# Side-chain replacements in a minibinder against a peptidase C39-like protein

The starting design is a 63-residue minibinder modelled against a peptidase C39-like domain-containing protein from Alphaproteobacteria. No binding measurements enter this document; every structure and outcome is a prediction.

Target: MTRFTIHDADRAHDEWGANCGPGALAAIMDMTLDEVKPIMLAVGFEGRRYTNPAMMNAALRIVGKPWRKIGANWPDYGLVRVQWEGPWTQPGVPMAARYRYTHWIGHFQGRTSRGVFDINCMNNGTGGCALADWERVIAPLLCANYPRATGGWHVTHAIEVERKAEAG

Starting design: DDEDEEATLSAHKSALKSISSSDDLSYSIRLTRRKGRYFFNIKLKSKKTGEILFKIRIYPIEI

Predicted starting complex, target first:
Amino acid sequence: MTRFTIHDADRAHDEWGANCGPGALAAIMDMTLDEVKPIMLAVGFEGRRYTNPAMMNAALRIVGKPWRKIGANWPDYGLVRVQWEGPWTQPGVPMAARYRYTHWIGHFQGRTSRGVFDINCMNNGTGGCALADWERVIAPLLCANYPRATGGWHVTHAIEVERKAEAG
Amino acid sequence: DDEDEEATLSAHKSALKSISSSDDLSYSIRLTRRKGRYFFNIKLKSKKTGEILFKIRIYPIEI
């Protein structure tokens, strides 16, 4: 139940090629496309660009809610960057080539289940789904976007964002 | 490109076949073109009940 809807995702796709970074940030911060767009432009995002971790950090500073980096662990509420696995993640691949294909999602821990937001897979008109469903259904479909992807993935970066007191 | 589009569609169909076999689901996938871009509309249904369990829109990303 995010304010960033399938209509926002469609508009982002029309304009930018539907970048996952803006969508994940918008979902976690409860923003629309119109609200997240100027923030992403301010940190150097234009059109069909990717969002690296430095840009996401800068965007979070503009939003102003408390956040912290948590390595490759899953946040209770926040942002997760995954890397699709393939020949570019094998031992011996140079660092510059290793992060070839990455993806941002939102994650939230409920009482009995974990939820994911993913802009590139607007399930039932929103980006939210159970983590188990994301792992079983969505991630394999997203991997199919990339030639020679092997079907594996792992977390590279994650950011904890403090929930509002009433959300916690 | 049309060649990239066809390859991506084929890859998605292959993934859907695998997912559907594992979970006793049926699937449909439809390509939509709009404003010089495309995306996939995917539905996964329970073979048992006919209920749509997932309605997914995949935006192929050029990055």

The binder's first helix lies along the target helix spanning Arg136 to Asn145. Its first two strands and their connecting loop face target Asp10, His13 and Asp14, while its third strand runs past target Ile138 and Asn123 into a terminal loop. Each variant is made from, and compared with, the best design so far.

## The second strand and adjacent terminal loop

L44Y replaces binder Leu44, a second-strand residue that only grazes target Val137. After L44Y, the binder is predicted to show a large loss in affinity. Tyrosine makes the same marginal contact, while binder Tyr38 loses its backbone hydrogen bond to target His13. The larger ring may disturb how the sheet sits.

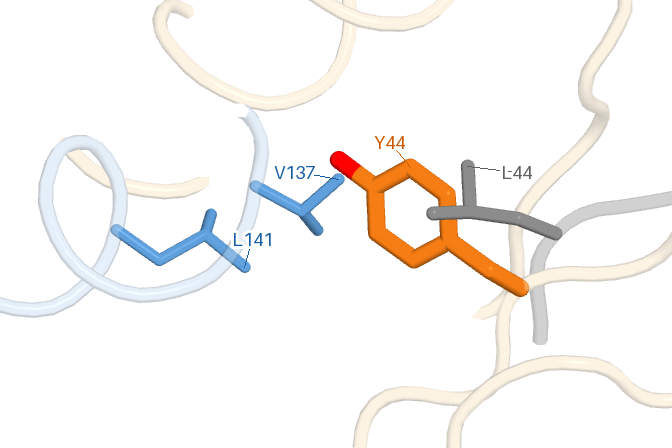
L44Y near target Val137 and Leu141, with the old side chain gray, the new one orange and target residues blue. In every panel, a dashed line is a polar contact in that particular model; the text goes by what most predictions agree on, which may be fewer bonds.

F39Y adds a hydroxyl to binder Phe39, which rests against target His13 from the same strand. The predictions suggest no real difference in affinity. Tyrosine only brushes target Asp10 and His13, and its hydroxyl finds no partner on the target.

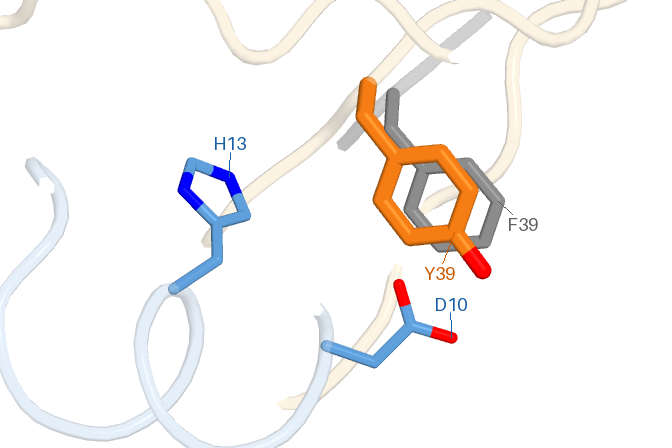
F39Y with target Asp10 and His13.

Y59F alters binder Tyr59 in the terminal loop, which packs against target Ala9, His13, Ala18 and Ile119 and hydrogen-bonds to Asp10. In the model, this variant appears to bind about as strongly as the starting design. Phenylalanine loses the hydrogen bond but fills much the same site, suggesting that the hydroxyl is dispensable.

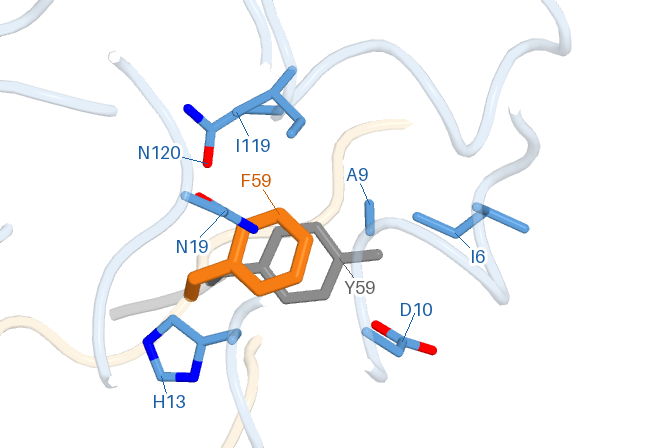
Y59F among target Ala9, Asp10, His13 and Ile119.

## The first helix and third strand

D23L replaces binder Asp23, a first-helix residue that packs against target Arg136 and forms a salt bridge with it. The replacement is a predicted gain for binding and is carried forward. Leucine touches target Arg136 and Val137 lightly, and binder Ile19 now reaches target Pro140. An exposed salt bridge may be worth little here, and leucine's greater helix propensity could help.

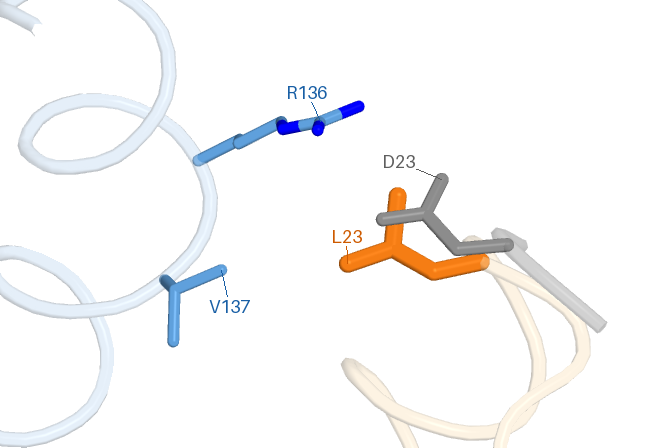
D23L beside target Arg136 and Val137.

I56Q changes binder Ile56, which packs from the third strand against target Ile138 and Leu141. Predicted binding is severely impaired. Glutamine contacts target Cys121 and Ile138 but leaves Leu141, and binder Arg37 loses its hydrogen bonds to the target backbone. Placing a polar amide in this hydrophobic patch is probably costly.

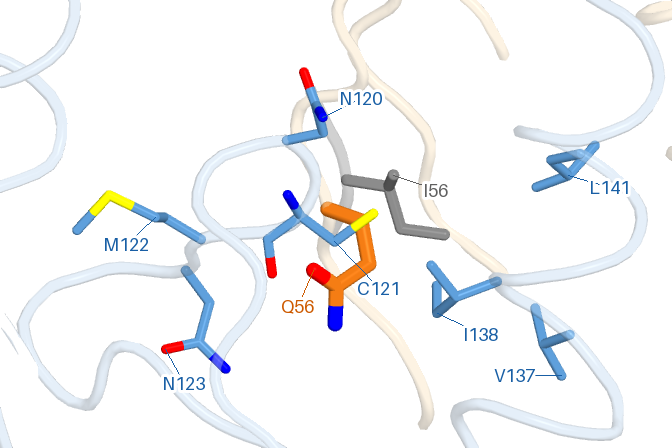
I56Q with target Cys121, Ile138 and Leu141.

R57Q replaces the neighbouring binder Arg57, which packs on target Ile6, forms a salt bridge with Asp10 and pairs its backbone with Asn120. After R57Q, the binder is expected to match the best design so far in affinity. Glutamine retains the contact with target Ile6 and hydrogen-bonds to Asp10, so a neutral donor apparently substitutes for the charge.

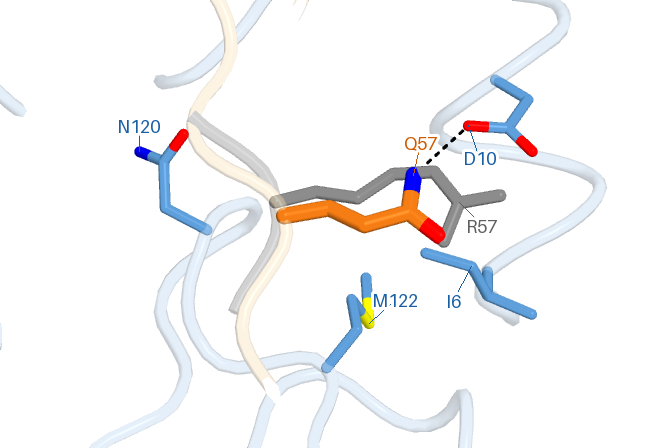
R57Q with target Ile6, Asp10 and Asn120.

H12Q alters binder His12 in the first helix, which packs against target Ala144 and Asn145 and hydrogen-bonds to Asn145 and the Leu141 backbone. The predictions point to a gain in affinity, and the replacement is retained alongside D23L. Glutamine keeps both hydrogen bonds while giving up the ring's packing. Its flexible amide may satisfy these partners with less crowding.

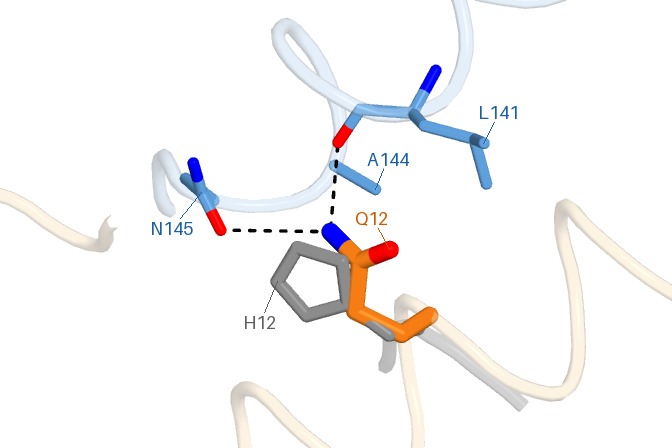
H12Q with target Leu141, Ala144 and Asn145.

T8L replaces binder Thr8, one helical turn earlier, which lies against target Asn145. The modelled variant appears to bind less strongly than the best design so far. Leucine touches the same residue, while binder Arg34, Arg37 and Tyr38 lose contacts around target His13 to Gly17. The local contacts do not explain the result.

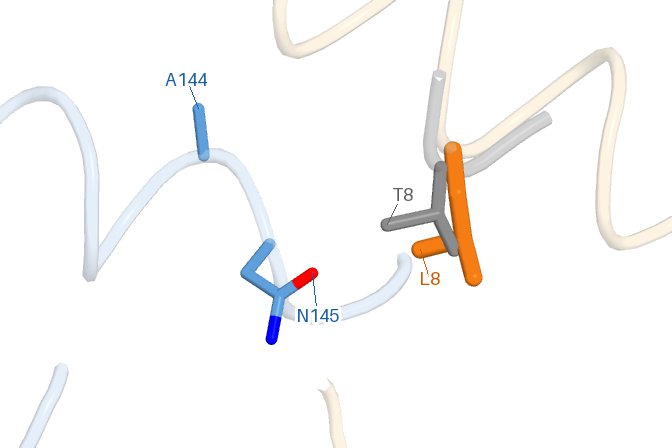
T8L beside target Ala144 and Asn145.

## The third strand and terminal loop

Y59S removes the ring of binder Tyr59, which now packs against target Ala9, Asp10, His13, Asn19, Ile119 and Asn120 and hydrogen-bonds to Asp10. This is computed to be a major loss for binding. Serine makes only a backbone hydrogen bond to target Asn145, and binder Arg37 loses its hold on target His13. Since phenylalanine is tolerated, the ring's packing is probably what matters.

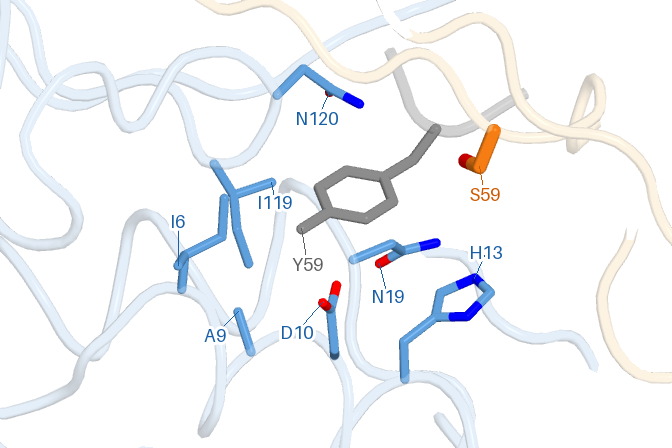
Y59S among target Ala9, Asp10, His13 and Ile119.

K55E reverses the charge of binder Lys55, a third-strand residue resting on target Asn123. Predicted binding is impaired. Glutamate makes a backbone hydrogen bond to that asparagine but no longer packs against it, and binder Phe39 loses contact with target Asp10 and His13. Added negative charge may be unwelcome near a partly acidic surface.

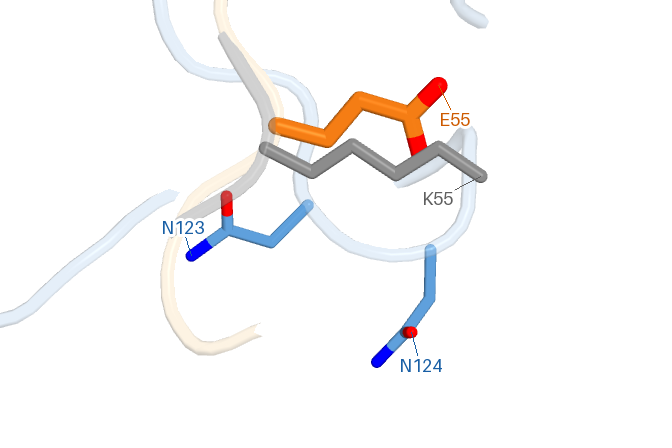
K55E with target Asn123 and Asn124.

K55I instead puts a branched hydrophobic residue where binder Lys55 meets target Asn123. After K55I, the binder is expected to lose affinity relative to the best design so far. Isoleucine both packs on the asparagine and forms a backbone hydrogen bond with it, but binder Ile42 loses target Leu141. Neither charge reversal nor lost local packing explains both variants; lysine's positive charge or flexibility may be the useful feature.

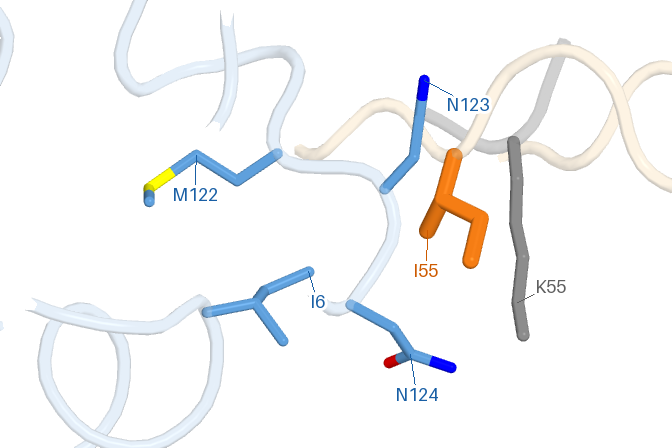
K55I with target Ile6, Met122, Asn123 and Asn124.

E62K reverses the charge of binder Glu62, a terminal-loop residue with no persistent target contact. The predictions indicate essentially unchanged affinity. Lysine also finds no steady partner, consistent with a position outside the working interface.

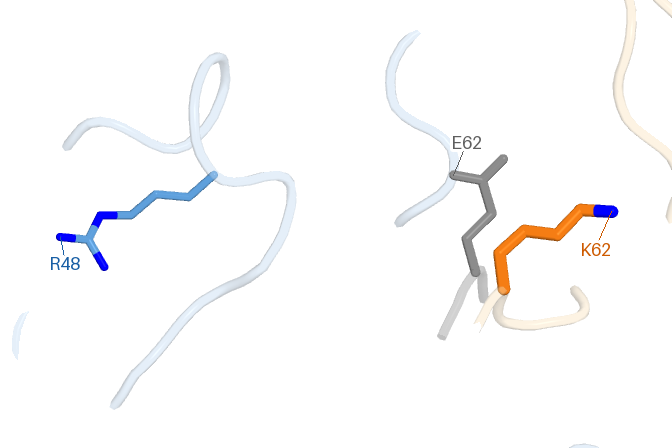
E62K near target Arg48.

I61P replaces binder Ile61, which only skims target Tyr146 from the same loop. In the model, this variant appears to bind more strongly than the best design so far, and it is carried forward. Proline packs against target Asn145 and Tyr146. Following binder Pro60, it may stiffen the loop in a shape that fits this surface.

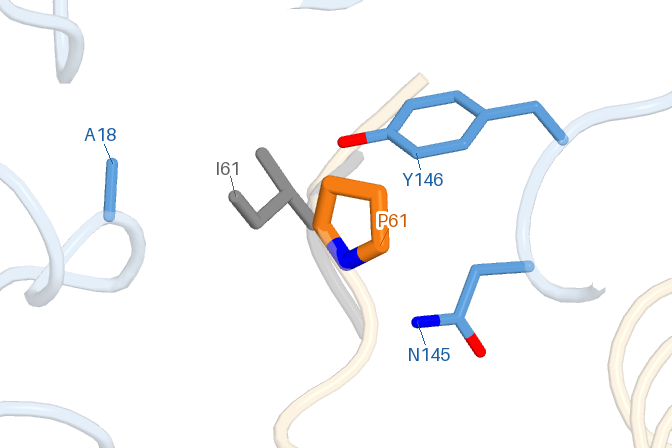
I61P with target Ala18, Asn145 and Tyr146.

## Around target Ala144, Asn145 and Asp10

Q12Y replaces binder Gln12, which packs on target Leu141 and hydrogen-bonds to its backbone and to Asn145. The replacement is a predicted loss for binding. Tyrosine packs against target Leu141, Ala144 and Asn145 but makes neither hydrogen bond. Together with the histidine result, this suggests that hydrogen bonding from a slender side chain is worth more here than ring packing.

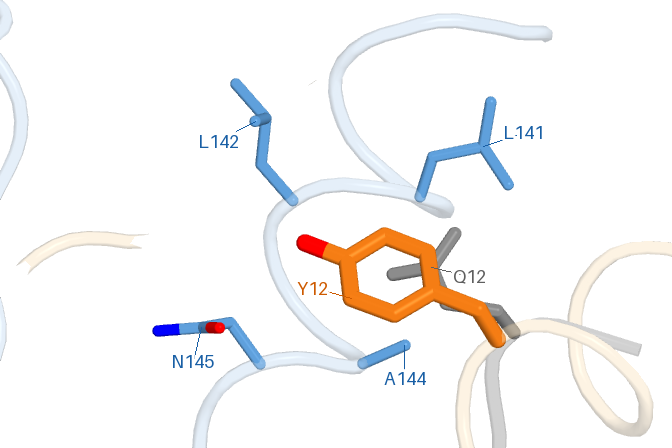
Q12Y with target Leu141, Ala144 and Asn145.

A11V enlarges binder Ala11, which meets target Ala144 from the first helix. Computed binding is weakened. Valine keeps that contact, but binder Gln12 no longer packs on target Leu141. The branched side chain may hold the helices apart, and it is also less suited to a helix than alanine.

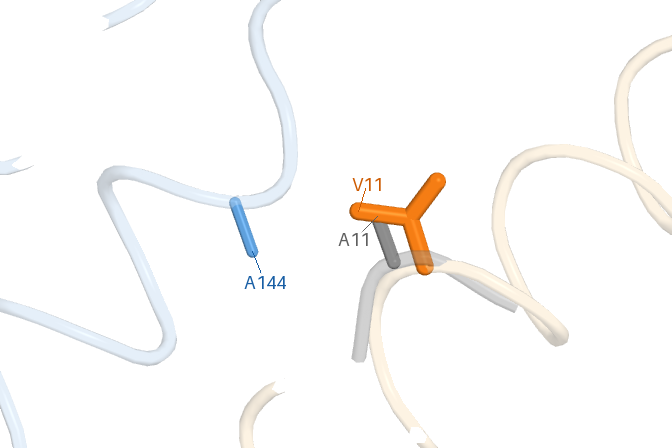
A11V against target Ala144.

R57L replaces binder Arg57, which at this stage packs on target Ile6, Asp10 and Asn123, retaining its Asp10 salt bridge and Asn120 backbone pairing. After R57L, the binder is predicted to show a sharp drop in affinity. Leucine preserves the Ile6 contact and backbone pairing but offers nothing to target Asp10, and binder Ala11 and Gln12 also lose contacts. Given that glutamine is tolerated, the position probably needs a hydrogen-bond donor for that carboxylate.

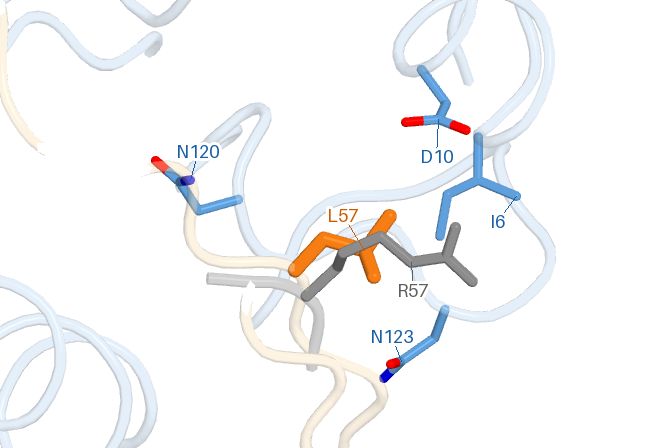
R57L with target Ile6, Asp10, Asn120 and Asn123.

P60I changes binder Pro60, a loop residue in light contact with target His13 and Asn145. The predictions point to a large loss in affinity. Isoleucine only grazes target Asn145, and binder Tyr38 and Phe39 lose their contacts with target His13. Proline probably contributes by shaping the loop beside binder Tyr59, since it touches so little itself.

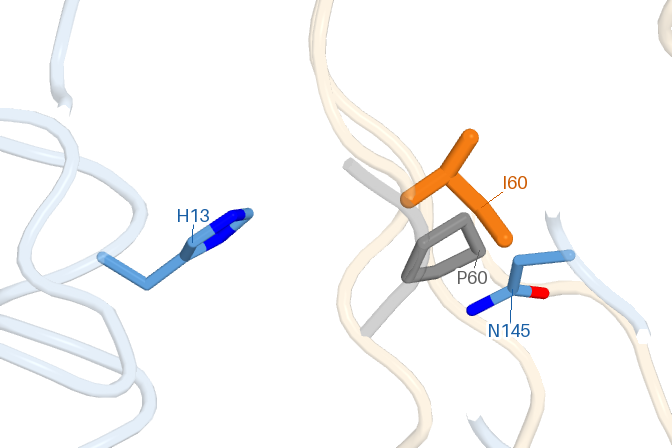
P60I with target His13 and Asn145.

## The resulting interface

The best design overall carries H12Q/D23L/I61P. It is predicted to bind far better than the starting design, and its interface is modelled with confidence.

Final design: DDEDEEATLSAQKSALKSISSSLDLSYSIRLTRRKGRYFFNIKLKSKKTGEILFKIRIYPPEI

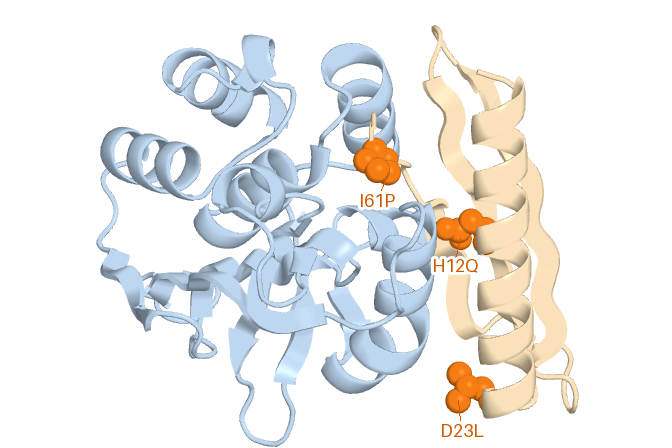
The final complex, with the target pale blue, the binder pale orange and the side chains that differ from the start as orange spheres.

Against this target, the predictions favor an aromatic ring at binder position 59, packed among target Ala9, His13 and Ile119, and a hydrophobic side chain at 56 against target Ile138. Target Asp10 is best met by a donor at 57, either arginine or glutamine. Along the binder helix, they favor alanine at 11, glutamine at 12 for the target's Leu141 backbone and Asn145, and leucine at 23. Prolines at 60 and 61 suit the terminal loop, and lysine is preferred at 55.

Binder Leu16, Ile19, Ile42 and Phe54 cover the hydrophobic patch around target Val137 and Leu141, while binder Arg34, Lys35 and Arg37 meet the region around target Asp14, although no variant tests these residues. Positions 39 and 62 tolerate the replacements tried. The predictions argue against extra bulk at 8, 11, 12 or 44, a polar residue at 56, a purely hydrophobic one at 57, and removal of the ring at 59 or the proline at 60.